Researcher: Which surface of the target does the nanobody cover? The target is a KTSC domain-containing protein from Alphaproteobacteria, and both chains are numbered sequentially.

Target: MHVDSEAIEDIDYEARRKRLLVRFTSGERYAYADVPGEVHRSFLDADSKGRFFHQHIDGRYRYERLRG

Starting nanobody: QVQLVESGGGLVQTGDSLRLSCAASGRTSSISNMGWFRQAPGKERELVAAIGKAPQLAYYADFAKGRFTISRDNAKNMLYLRMSSLKPEDTAVYYCAALRVGRAGLRPEDYAYWGQGTQVTVSS

The predicted pose of the binder on its target:
Amino acid sequence: MHVDSEAIEDIDYEARRKRLLVRFTSGERYAYADVPGEVHRSFLDADSKGRFFHQHIDGRYRYERLRG
Amino acid sequence: QVQLVESGGGLVQTGDSLRLSCAASGRTSSISNMGWFRQAPGKERELVAAIGKAPQLAYYADFAKGRFTISRDNAKNMLYLRMSSLKPEDTAVYYCAALRVGRAGLRPEDYAYWGQGTQVTVSS
């Protein structure tokens, strides 16, 4: 319900496919399509992964929820 | 067309809790992320909290961390803000807002849809 801290546990990127993989502390995993490599690099460099996600990724790219 | 309607505002005392609601209607398939903003007299509109559609990941402004909780019910097209430990500086008009699908951001200018606002007044 309430999430006021870092909610992202893992970030991975398949450069050939431009596919960004994000695992959240809830255990949910999502794949984001057509994410430029520079966005991935900026994500890794961000002071707050959660803020960056909301600012630049969430809502911007097509996605699918992964099973496991 | 998307309509956002806030409710739950009012006059409360320092230390009280208050729950705001926002009902979204119309072309709700056009909305992705939602958020609460506030505007006090003489100040610019500022983000309080934002929440994604899937995942429902929340982001909070520093002043809201630990005191406010944003949540949403996608099936009912409802957005909520539970505010606790209210202070006089929380006095403001609170606005429900939503991003258009395909957009991201946390600034007021990023949001396409806005409610009319609900007044929250916190007395000493």
């Amino acid at each position: 319900m309430h999430v006021d801290s870092e909610a992202i546990e893992d970030i991975d990127y398949e450069a050939r496919r431009k596919r960004l993989l994000v695992r959240f502390t809830s255990g949910e995993r999502y794949a984001y399509a057509d994410v430029p490599g520079e966005v991935h690099r900026s994500f890794l460099d961000a002071d707050s992964k959660g803020r960056f996600f909301h600012q630049h990724i969430d809502g911007r790219y097509r996605y699918e929820r992964l099973r496991g | 067309q998307v309509q956002l309607v806030e409710s739950g505002g009012g006059l409360v005392q320092t230390g009280d809790s208050l729950r705001l609601s926002c009902a979204a209607s119309g072309r709700t398939s056009s909305i992705s992320n939602m958020g609460w903003f506030r505007q006090a007299p003489g100040k610019e509109r500022e983000l309080v909290a934002a929440i994604g559609k899937a995942p429902q990941l929340a982001y909070y402004a520093d002043f809201a961390k630990g005191r406010f909780t944003i949540s949403r019910d996608n099936a009912k097209n409802m957005l909520y803000l539970r505010m606790s430990s209210l202070k006089p500086e929380d006095t403001a008009v609170y606005y429900c807002a939503a991003l258009r699908v395909g957009r991201a951001g946390l600034r007021p200018e990023d949001y396409a849809y806005w409610g009319q606002g609900t007044q929250v007044t916190v007395s000493s």

Modeller: It covers the target's helical stretch around H54, the following loop with D58 and G59, and the strand residues F24, Y30 and Y63, mainly using CDR2 and CDR3. All structures and binding effects here come from computation, not experiment. Each variant is compared with the reference, the best design so far.

Researcher: What does A58→I do in the binder's CDR2?

Modeller: A58 only grazes the target's V3 and H54. The variant ranks far lower, with no reliable placement on the target. A bulky, branched side chain may not fit here.

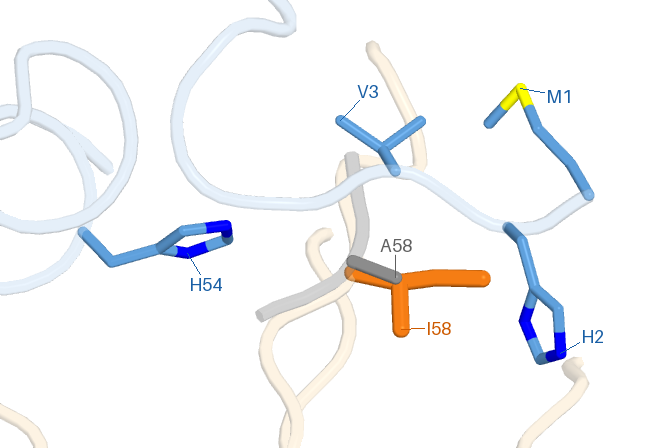
A58→I near target V3 and H54, with the old side chain gray, the new one orange and target residues blue. Throughout, dashed lines are the polar contacts of just the one model drawn; the text goes by what most predictions agree on, which may be fewer bonds.

Researcher: And L57→A with Y59→H, also in CDR2?

Modeller: L57 rests against target A7, F24, F53 and H54, while Y59 touches R51 and H54 and hydrogen-bonds to R51. The predicted effect is strongly negative, and the binding arrangement becomes uncertain. Shrinking both side chains probably sacrifices hydrophobic contact.

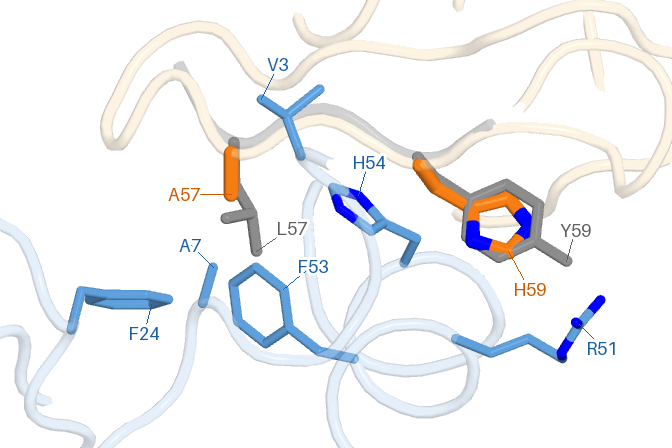
L57→A and Y59→H near target A7, F24, R51, F53 and H54.

Researcher: What about A54→S with A58→P?

Modeller: Binder A54 lies against target Y30 and Y63, and A58 makes only its glancing contacts. This variant ranks higher and becomes the reference. S54 hydrogen-bonds to Y30 and the backbone of P58 to H54, although binder Y59 loses its bond to R51. The new bonds or a stiffer CDR2 could help, but the replacements share the credit.

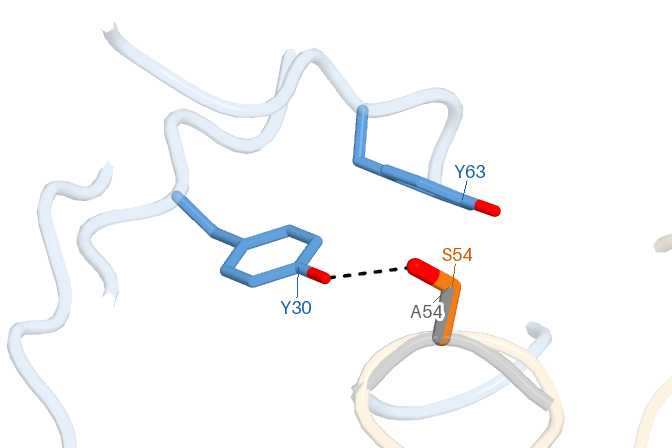
A54→S beside target Y30 and Y63.

Researcher: How does P55→S fare with G102→D?

Modeller: P55 in CDR2 sits on target F24 and Y30, and G102 in CDR3 forms a main-chain hydrogen bond with target G59. The pair ranks far lower, without a dependable model of the complex. Serine may suit the aromatic patch poorly, or aspartate may disturb the backbone pairing.

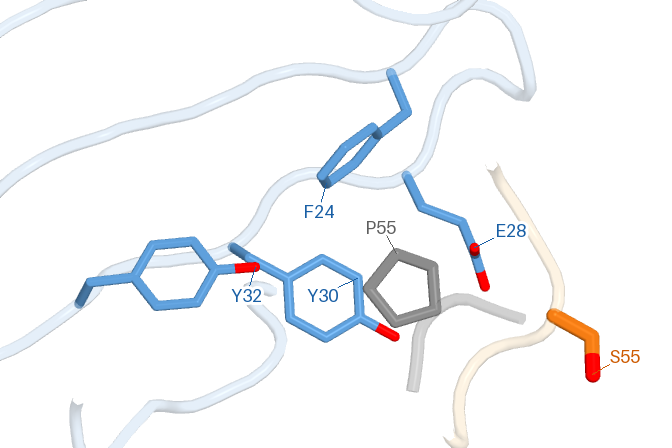
P55→S near target F24 and Y30, with the variant laid onto the earlier design's pose.

Researcher: What happens with L106→I in CDR3?

Modeller: L106 leans on target H54 and Q55. The predicted effect is negative. Isoleucine keeps both contacts and adds R51, so the contacts alone don't explain the drop.

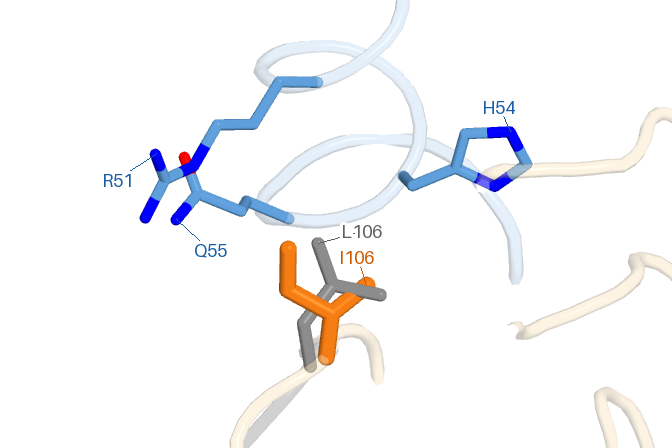
L106→I beside target R51, H54 and Q55.

Researcher: And L57→I with Y59→F?

Modeller: L57 touches target A7, F24, F53 and H54, and Y59 lies against R51 and H54. The predicted effect is positive, so both replacements enter the reference. I57 retains F24 and H54 and gains a backbone hydrogen bond to H54, while P58 loses its own. F59 keeps the ring contacts. Both positions stay hydrophobic, and the tyrosine hydroxyl, already without its bond to R51, seems dispensable.

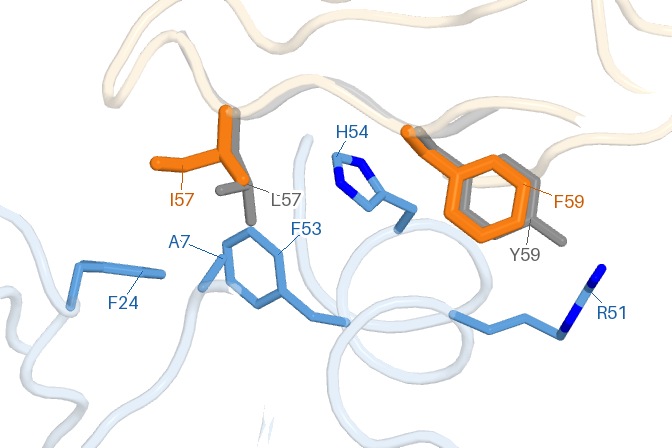
L57→I and Y59→F near target F24, R51 and H54.

Researcher: What does N33→K do in CDR1?

Modeller: N33 touches target D58 and hydrogen-bonds to its side chain and backbone. Lysine ranks higher and is carried forward. It forms a salt bridge with D58 and reaches H54 with a hydrogen bond. A long, positive side chain likely complements this acidic spot better than a short amide.

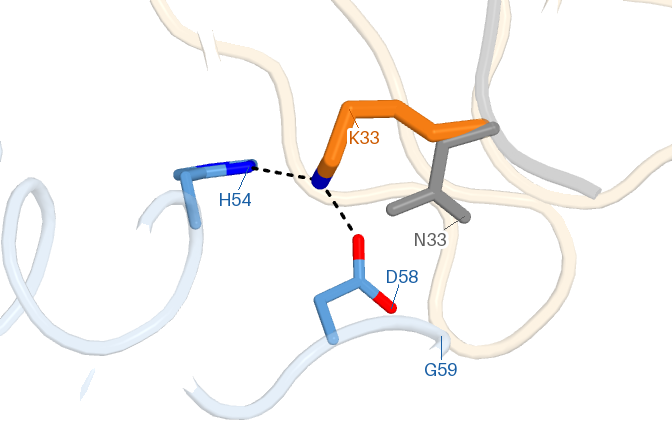
N33→K beside target H54 and D58.

Researcher: How about S54→P?

Modeller: Binder S54 touches target Y30 and Y63 and hydrogen-bonds to Y30. The variant ranks lower. Proline still meets both rings but loses the bond, and placing it directly before P55 may constrain the loop unfavorably.

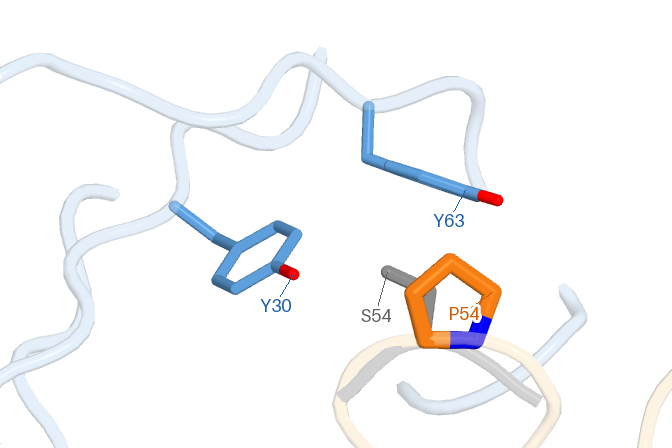
S54→P beside target Y30 and Y63.

Researcher: And K33→S with S54→W?

Modeller: K33 engages target D58 and H54, and S54 the two tyrosines. Together the replacements have a strongly negative predicted effect. S33 keeps only a hydrogen bond to D58, and W54 touches both tyrosines without bonding to Y30. The lost salt bridge and tryptophan's bulk are both plausible causes.

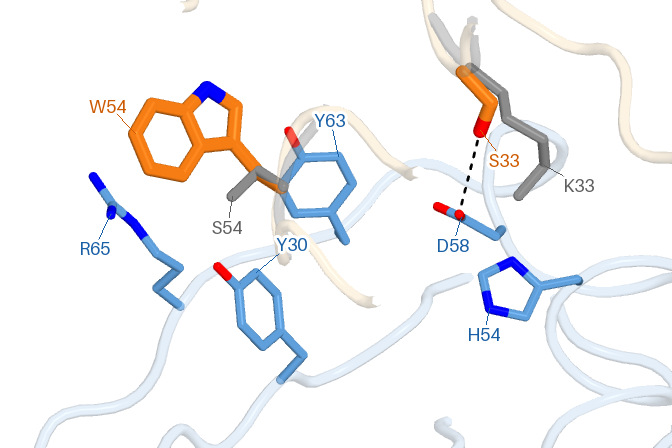
K33→S and S54→W near target Y30, H54, D58 and Y63.

Researcher: What comes of R103→D with G105→A in CDR3?

Modeller: Both form main-chain hydrogen bonds, R103 with target G59 and G105 with target H54. This pair ranks lower. A105 keeps its bond, but D103 loses its own and only skims D58, G59 and R60. Binder K33 also sits less closely against D58. An acidic side chain near that aspartate may unsettle the loop, though alanine could contribute.

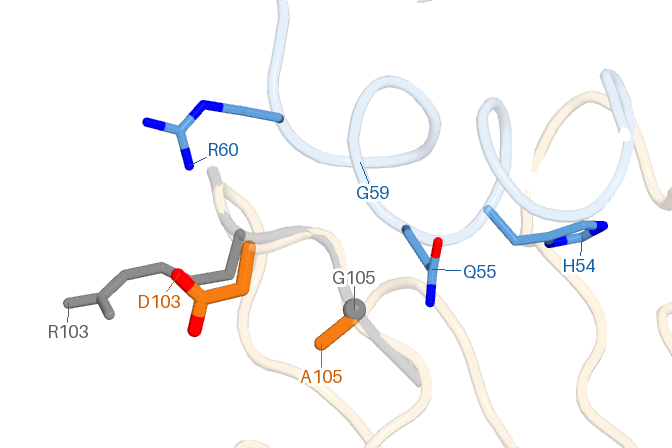
R103→D and G105→A near target H54, G59 and R60.

Researcher: What about P55→S with L106→H?

Modeller: P55 now rests on target F24, Y30 and F53, and L106 on H54 and Q55. The variant ranks far lower, and its position on the target is unresolved. Two nonpolar contacts turn polar, which probably costs packing. Both variants containing S55 drop sharply, but neither isolates it.

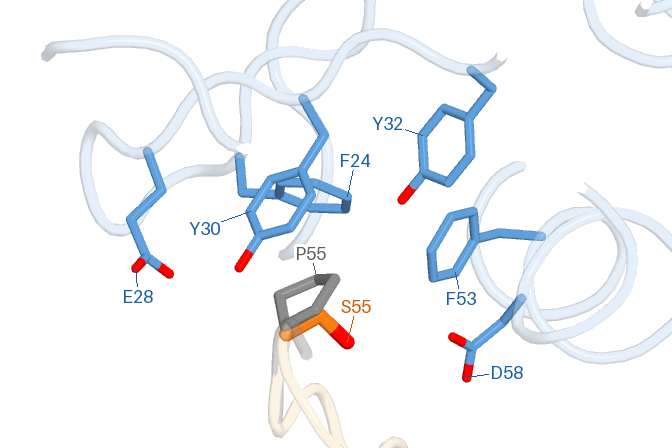
P55→S near target F24, Y30 and F53, with the variant laid onto the earlier design's pose.

Researcher: And S54→N?

Modeller: S54 has its hydrogen bond to target Y30 and touches both tyrosines. The ranking is about unchanged, so serine stays. Asparagine touches only Y63, suggesting that the Y30 bond is not essential and that modest size and backbone freedom matter more.

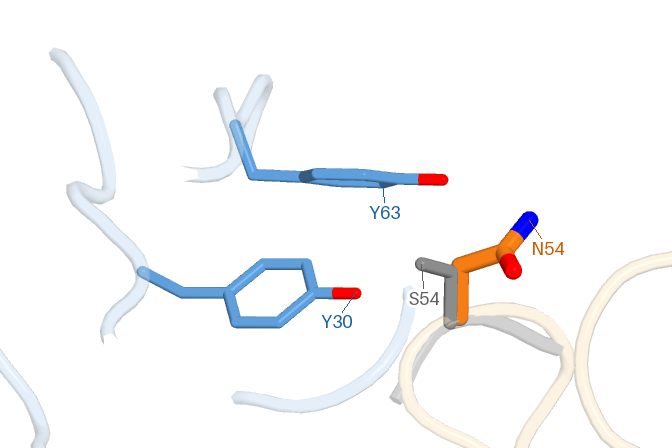
S54→N beside target Y30 and Y63.

Researcher: How do I57→V and V101→I compare?

Modeller: I57 touches target F24 and H54, with a backbone bond to H54, while V101 in CDR3 just brushes G59. The predicted effect is roughly neutral, and the reference stands. V57 preserves those interactions and I101 remains peripheral, which may explain the tolerance.

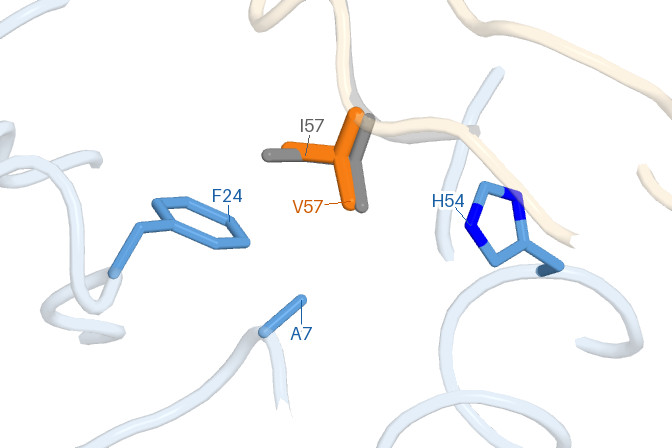
I57→V near target A7, F24 and H54.

Researcher: What about G52→L with G105→T?

Modeller: G52 in CDR2 has only slight contact with target D58, and G105 bonds to the backbone of H54. The predicted effect is strongly negative, with no trustworthy arrangement of the complex. Either glycine may occupy a space too tight for these side chains.

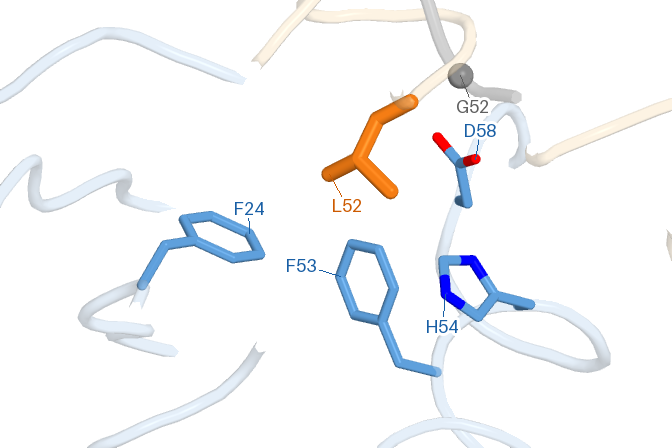
G52→L near target F53, H54 and D58.

Researcher: And S32→N with G52→I?

Modeller: S32 in CDR1 grazes target G59, as G52 does D58. This variant ranks far lower. N32 hydrogen-bonds to D58, I52 touches F53, H54 and D58, and K33 gains a bond to the H54 backbone. However, P55 loses its packing against F53, I57 against H54, and A104 against H56. Isoleucine may wedge the surfaces apart, though it isn't tested alone.

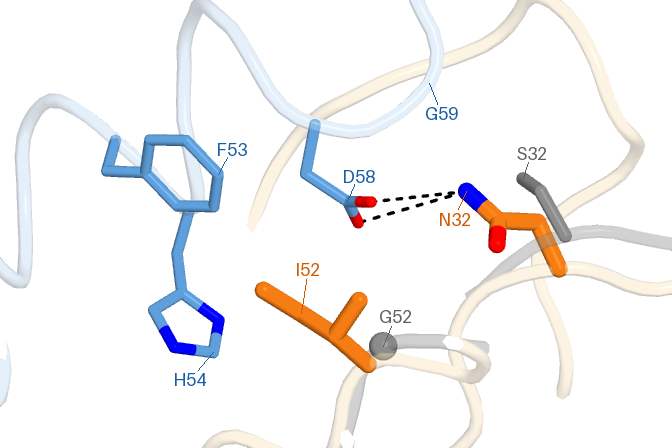
S32→N and G52→I near target F53, H54, D58 and G59.

Researcher: What does F59→K do with R103→L?

Modeller: Binder F59 lies against target D4, R51 and H54, and R103 pairs with the backbone of G59. The predicted effect is strongly negative, and the binder's placement becomes doubtful. Lysine removes the ring and puts positive charge near R51, which may be unfavorable, but leucine's share is unknown.

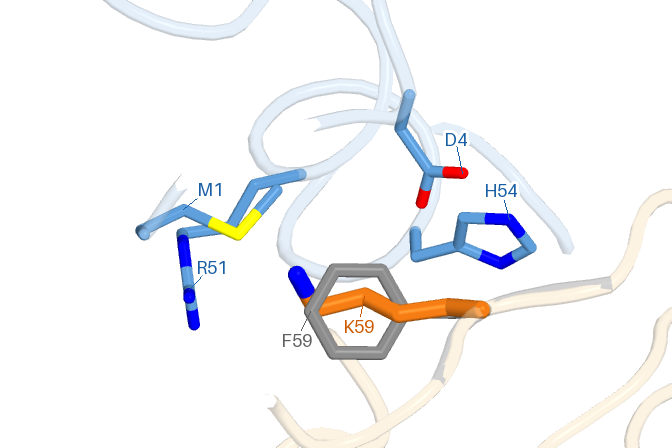
F59→K near target D4, R51 and H54, with the variant laid onto the earlier design's pose.

Researcher: Which design is best overall?

Modeller: The one carrying N33→K, A54→S, L57→I, A58→P and Y59→F. It ranks far higher than the start, with a confidently predicted interface.

Final nanobody: QVQLVESGGGLVQTGDSLRLSCAASGRTSSISKMGWFRQAPGKERELVAAIGKSPQIPFYADFAKGRFTISRDNAKNMLYLRMSSLKPEDTAVYYCAALRVGRAGLRPEDYAYWGQGTQVTVSS

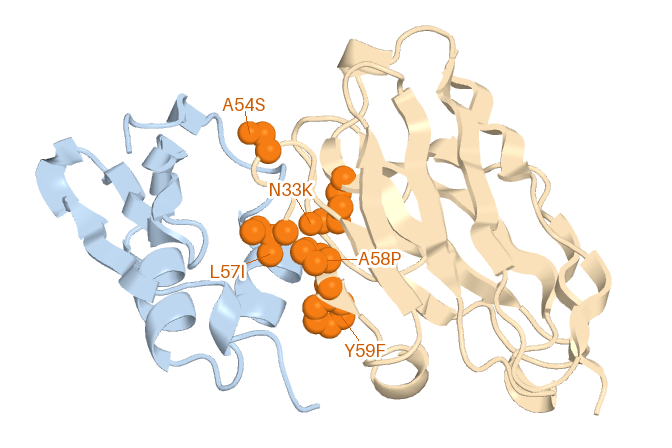
The whole final complex, with the target pale blue, the binder pale orange and side chains that differ from the start as orange spheres.

Researcher: So what does this target want from a binder?

Modeller: The predictions favor lysine at binder position 33, reaching target D58 and H54. In CDR2 they favor a small residue such as serine or asparagine at 54, P55 against the aromatic patch, isoleucine or valine at 57, proline at 58 and phenylalanine at 59. In CDR3 they favor keeping the backbone bonds from G102 and R103 to target G59 and from G105 to H54, with leucine at 106.

They disfavor proline at 54 and isoleucine at 58 or 106. Less certainly, because these replacements come in pairs, they argue against bulk at 52, 54 or 105, polar residues at 55 or 106, alanine at 57, lysine at 59 and acidic residues at 102 or 103.